Nanobody substitutions against a cupin domain-containing protein from Pseudomonadota

Target sequence: MALQHAQSGEIIRPLSAEPQAELRSQALVSTPSLEIMRLVLKAGHVVPSHAVAGPITIHCLQGVIEVQAEGRWQRLHNNELMYLAENAEHALQVIADTVTLVTIQRLPRGF

Starting nanobody (both chains are numbered sequentially): EVQLQASGGGLVQAGGSLRLSCAASRSIFSLNTMGWYRQAPGKQRELVASINSGGYTEYPDSVKGRFAISRDNAENTVYLQMNSLKPEDTAVYYCNTWSYVDGRFWGQGTQVTVSS

Computed backbone of the complex, before any changes:
């Protein structure tokens, strides 16, 4: 089944699914300059260390995750957010089942 | 784990066209960026096309205007249309997928040979 991305001006409800549907990981917004992903992950899931080119935010909406960045692990609980600069290496570990938003800003080509 | 199967390579004369296909073993397009890379003997693997979950595409200058990436979500397949082929396009072409959650996975390559 094809997934729909939000159009400009549409309200996103990241903790809601269509009636009778299970919440799943998916891109909610994907444009040349911006990606917003909802991640639905079970406790114990590990995202190994990596970096993305643009700056990102990691926003825990529900659950508990740990983020390793700048040489240390830090916990994010409900409604806590971490900003990471472009190319910052980081890893994630899911401590309690989570719904987390990751927003990636893509820099436009210089024009 | 995702398995990727690339196909469609072959021998073609300069100026010709080929279309490569990359089929994924399961649905991955909701989060994943798909890419085509190539590697000629003695060279590093280089990106030739990518398409993200929103349909945004990128190409290096060496193929821009000649190559086009597209996808078919219903068939879990990504295509690379290669036009105006040149001998320097000769390489093994690989598809891959990347997501923030799972990292990167590669398919086996398909040989493209462009004769002068």

All structures and binding effects described here are computed predictions, not measurements.

Design 1. The V101->H variant, altered in CDR3, is predicted to bind about as strongly as the starting nanobody. Valine touches target L39 and H45, whereas histidine touches S25 and forms a backbone hydrogen bond with H45. The pose shifts, with gains and losses elsewhere that may cancel. V101 stays.

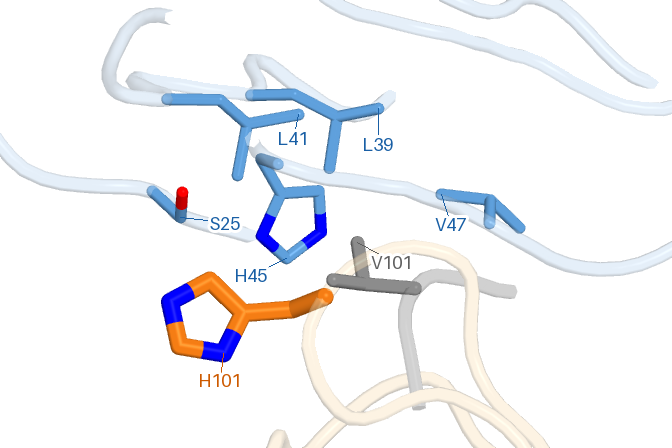
V101->H near target S25, L39 and H45, with the old side chain gray, the new one orange and target residues blue. Only one of the repeated predictions is pictured each time, with dashes for its possible hydrogen bonds; a bond that most other predictions lack is treated as absent in the text.

Design 2. L31->F in CDR1 appears to have little effect on predicted binding. The ring keeps leucine's contacts with target S25, Q26 and M37 and adds A27, while binder V101 loses target H45. Either hydrophobic side chain seems to fit, and L31 stays.

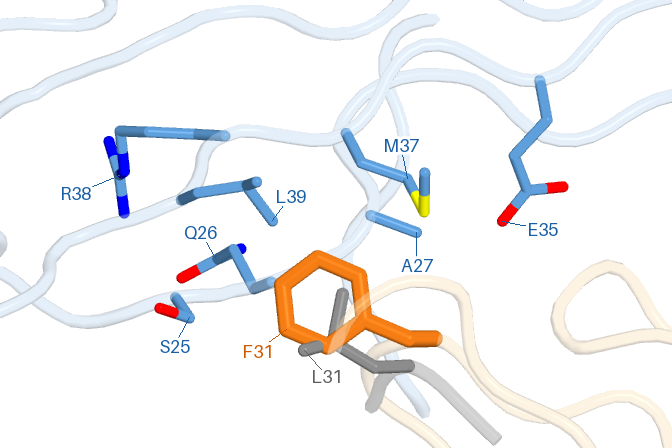
L31->F beside target S25, Q26, A27 and M37.

Design 3. The CDR3 pair W98->Y and Y100->E seems highly favorable to predicted binding. W98 has no stable contact, but Y98 lies against target M37, H50, V52, I104 and F111. E100 keeps tyrosine's hydrogen bond to target H90 and adds one to H50. Binder Y37, S50 and E58 also engage the target's C-terminal tail. The substitutions cannot be credited separately here, and both enter the best design so far.

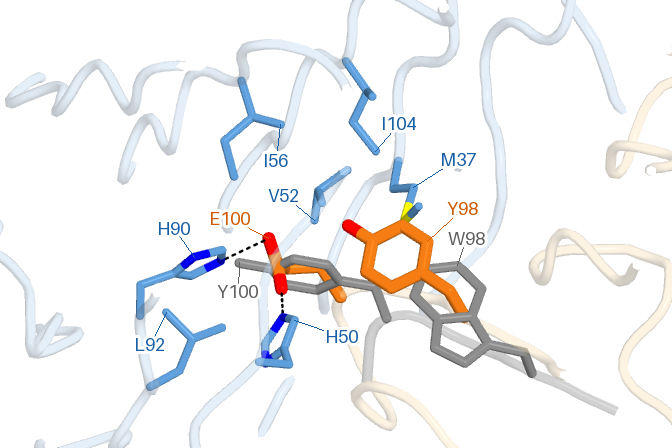
W98->Y and Y100->E among target M37, H50, V52, H90 and I104.

Design 4. The Y56->V variant, altered in CDR2, is expected to bind less strongly than design 3. Valine still touches target T31 and P32 but not S30, and binder N52 and S53 lose hydrogen bonds to that loop. The broad ring probably helps seat CDR2, and Y56 is retained.

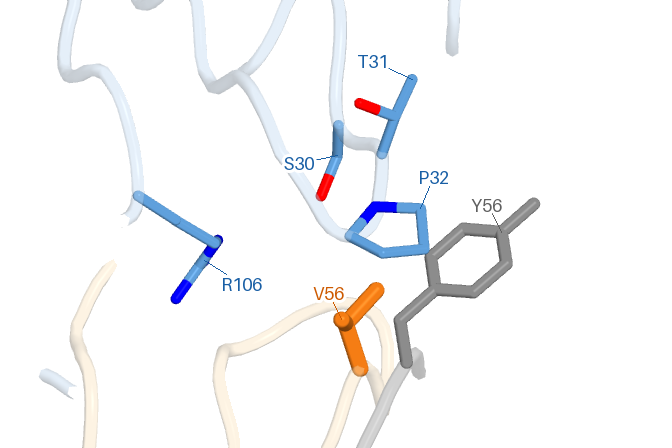
Y56->V beside target S30, T31 and P32.

Design 5. V101->H, now made in design 3, appears to improve modelled binding. Both residues touch target L39 and L41 and form a backbone hydrogen bond with H45, so the contacts do not explain the gain. The contrast with design 1 suggests that the surrounding residues matter. This becomes the best design so far.

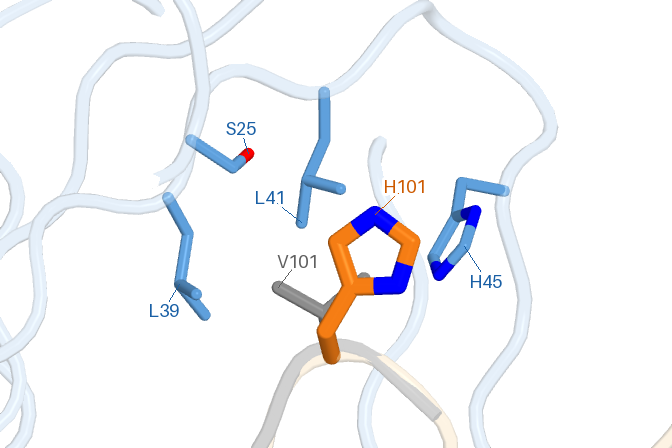
V101->H beside target L39, L41 and H45.

Design 6. R104->L in CDR3 seems unfavorable to predicted binding. Arginine hydrogen-bonds to the backbone of target A51 and F111, while leucine merely touches H50. Binder T33, S50 and N96 also lose target F111, suggesting that arginine holds the tail in place. R104 stays.

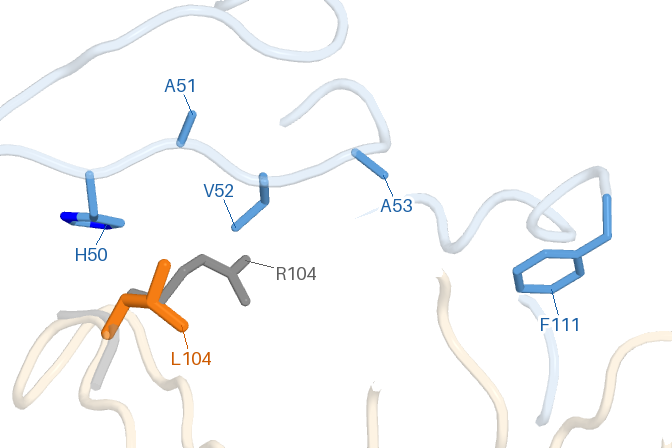
R104->L near target H50, A51 and F111.

Design 7. The Y98->W revertant is predicted to bind less strongly than design 5. Tryptophan keeps target V52, I104 and F111 but trades H50 for M37. The smaller ring may fit better beside H50, and Y98 is kept.

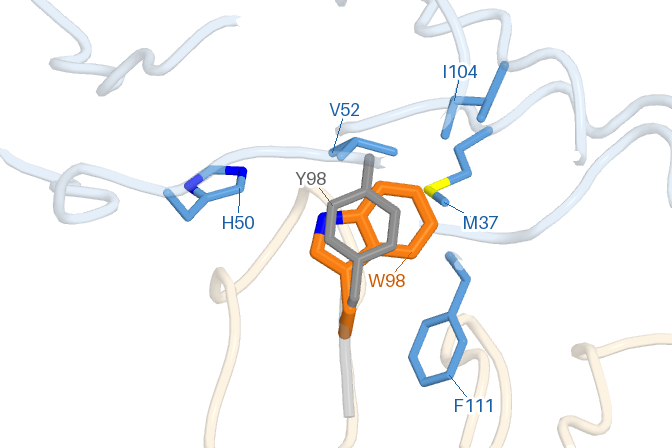
Y98->W among target M37, H50, V52, I104 and F111.

Design 8. E100->T appears to impair predicted binding severely, and the complex cannot be modelled reliably. Glutamate hydrogen-bonds to target H50 and H90 and touches I56 and V102. Threonine is probably too short to bridge the histidines, and is dropped.

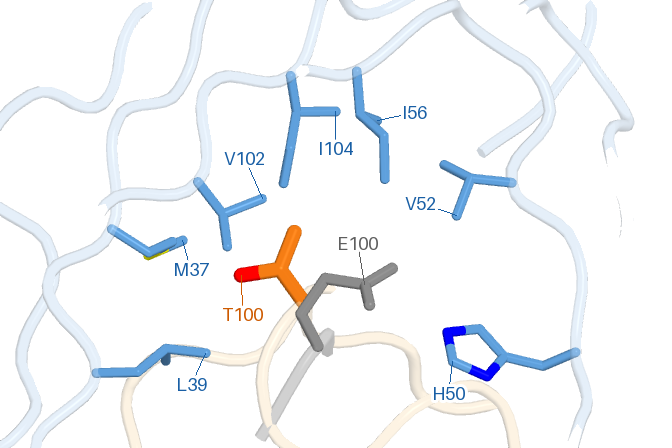
E100->T, overlaid on the earlier design's pose, near target H50, I56 and V102.

Design 9. S50->N in CDR2 seems highly unfavorable to modelled binding. Serine hydrogen-bonds to target R106 and touches F111, whereas asparagine makes no lasting contact. Binder framework residues Y37 and L47 also lose contacts with the target's tail. The amide may be poorly shaped for this spot, and S50 stays.

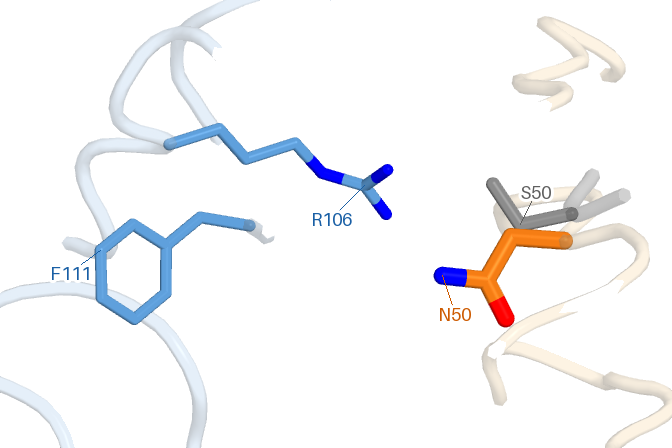
S50->N near target R106 and F111.

Design 10. The variant with E58->K in CDR2 and E100->Y is expected to bind far less strongly than design 5. E58 rests against target P108 and E100 bridges target H50 and H90, but the variant has no dependable pose to compare. The two effects cannot be separated here, and neither substitution is kept.

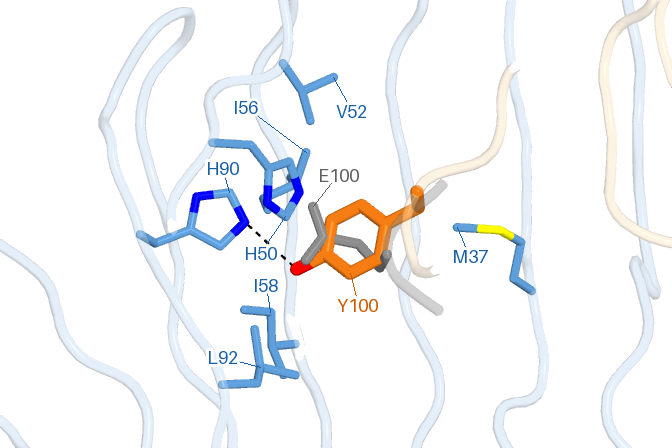
E100->Y near target H50, I56 and H90.

Design 11. E100->H appears to impair computed binding greatly, leaving the pose uncertain. Histidine can form hydrogen bonds, but its ring probably cannot reproduce the carboxylate's geometry or charge between target H50 and H90. E100 stays.

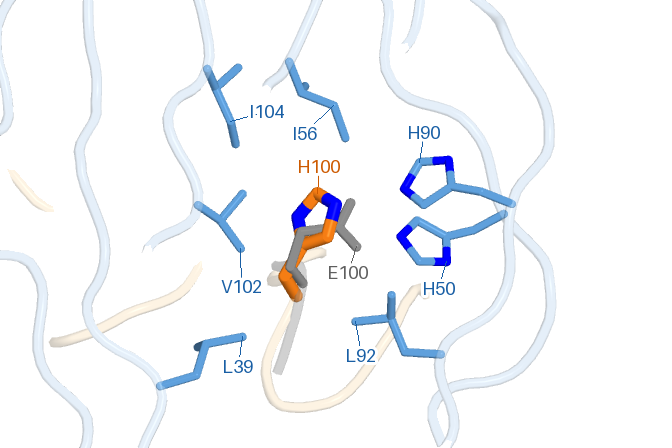
E100->H near target H50, H90 and L92.

Design 12. E100->Y alone seems highly unfavorable to predicted binding, again with no reliable pose. It could therefore account for design 10 without E58->K. Tyrosine occupies this site in the starting nanobody, but there it hydrogen-bonds only to target H90, so glutamate's link to H50 may be decisive. E100 remains.

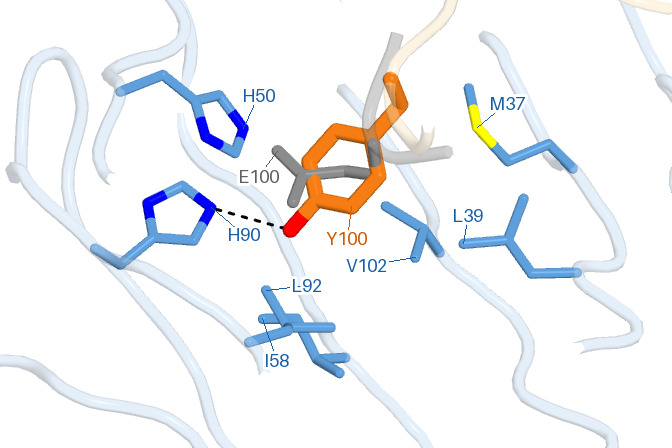
E100->Y among target L39, H50, H90 and V102.

Design 13. The S53->T variant, altered in CDR2, is predicted to bind more strongly than design 5. Threonine keeps the hydrogen bond to target S30 and adds side-chain and backbone hydrogen bonds to E35. Its methyl group may help orient the hydroxyl. This is now the best design so far.

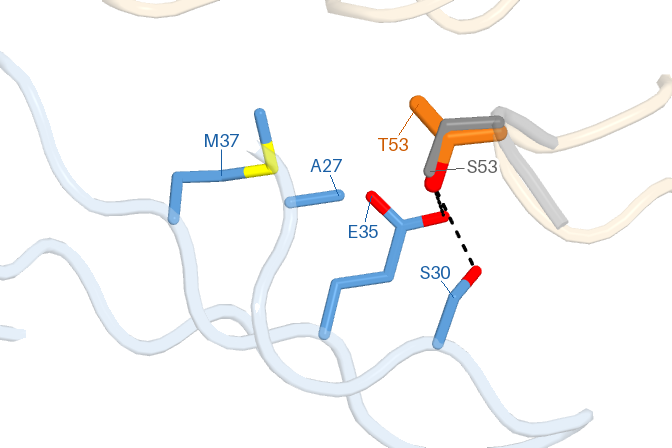
S53->T beside target S30 and E35.

Design 14. T33->S and G35->A, both in CDR1, together appear to impair modelled binding greatly. T33 contacts target F111 and G35 just grazes it. S33 instead hydrogen-bonds to target E35 and R106, A35 makes no stable contact, and binder Y37 loses target F111. The tail's seating seems disturbed, though neither substitution can be singled out. Both are dropped.

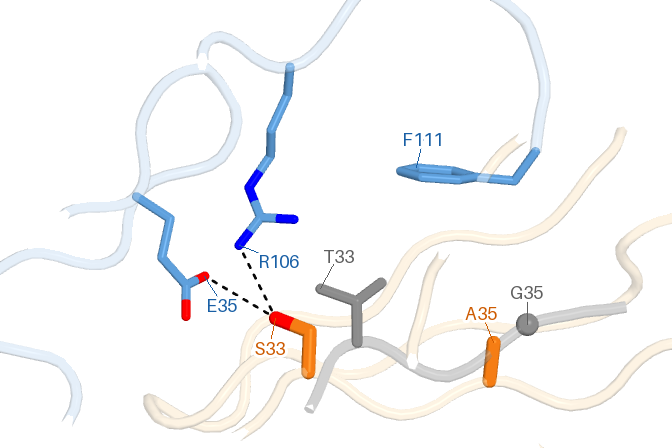
T33->S and G35->A near target E35, R106 and F111.

Design 15. G54->S in CDR2 with Y98->L seems highly unfavorable to predicted binding, and no trustworthy pose emerges. The G54 backbone hydrogen-bonds to target S30, and Y98 meets target H50, V52, I104 and F111. Losing either glycine's flexibility or the aromatic ring could be responsible. Neither substitution is carried forward.

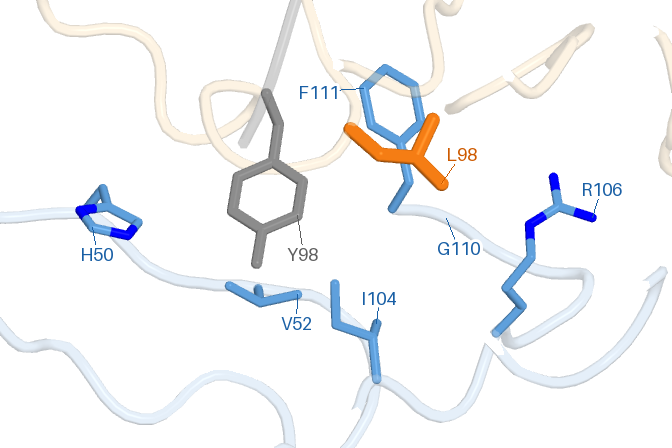
Y98->L, overlaid on the earlier design's pose, near target H50, V52, I104 and F111.

Design 16. The G35->H variant is expected to bind far less strongly than design 13, and its placement is uncertain. Glycine only brushes target F111, so its value may be the room it leaves, which would also fit design 14. G35 stays.

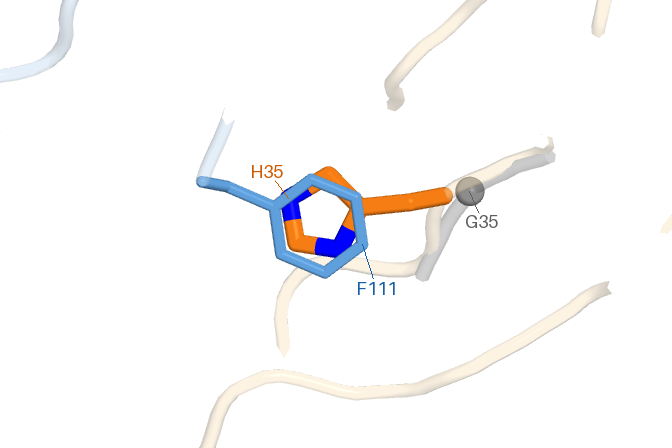
G35->H, overlaid on the earlier design's pose, beside target F111.

Design 17. T33->N appears to impair predicted binding. Asparagine keeps threonine's contact with target F111 and adds hydrogen bonds to E35 and R106, but binder N52 loses its bond to target S30 and binder L47 loses target F111. As with serine in design 14, the new bonds may come at their neighbors' expense. T33 is retained.

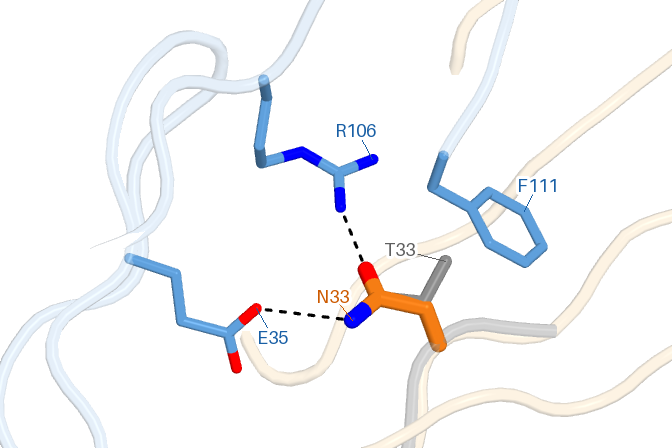
T33->N among target E35, R106 and F111.

Design 18. S50->Y with T53->Y seems inconsequential for modelled binding. Y50 gives up the hydrogen bond to target R106 for one to the L107 backbone and lies against G110 and F111. Y53 still bonds to target S30 and E35 and also touches A27 and M37. Binder N52 loses its bonds to target S30 and T31, which may offset the gains. Neither substitution is kept.

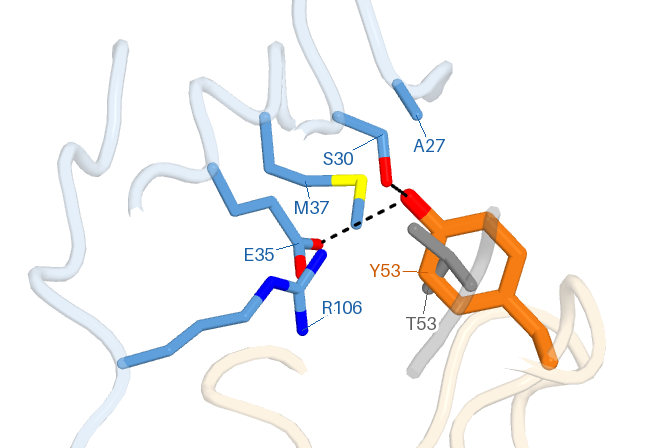
T53->Y beside target A27, S30, E35 and M37.

Design 13 is the best overall. It carries S53->T, W98->Y, Y100->E and V101->H, has a confidently modelled interface, and is predicted to bind far more strongly than the starting nanobody.

Final sequence: EVQLQASGGGLVQAGGSLRLSCAASRSIFSLNTMGWYRQAPGKQRELVASINTGGYTEYPDSVKGRFAISRDNAENTVYLQMNSLKPEDTAVYYCNTYSEHDGRFWGQGTQVTVSS

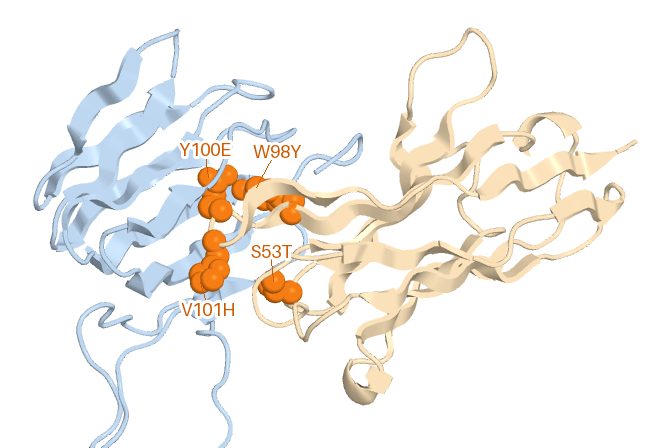
The final complex, with the target pale blue, the nanobody pale orange and side chains that differ from the start as orange spheres.

The predictions favor a CDR3 with glutamate at 100 bridging target H50 and H90, tyrosine at 98 against target H50, V52, I104 and F111, and arginine at 104 bonding to the target backbone. In that setting, histidine is preferred to valine at 101.

They also favor a seat for the target's tail, especially F111, built from binder T33, Y37, L47, S50 and N96, with glycine leaving space at 35. Along target S30 to E35, they favor hydrogen bonds from binder N52, T53 and the G54 backbone, with an aromatic ring at 56. Position 31 accepts leucine or phenylalanine, and tyrosines at 50 and 53 are tolerated together.

The predictions argue most strongly against threonine, histidine or tyrosine at 100, histidine at 35 and asparagine at 50. Asparagine at 33, valine at 56, tryptophan at 98 and leucine at 104 carry smaller but clear predicted costs.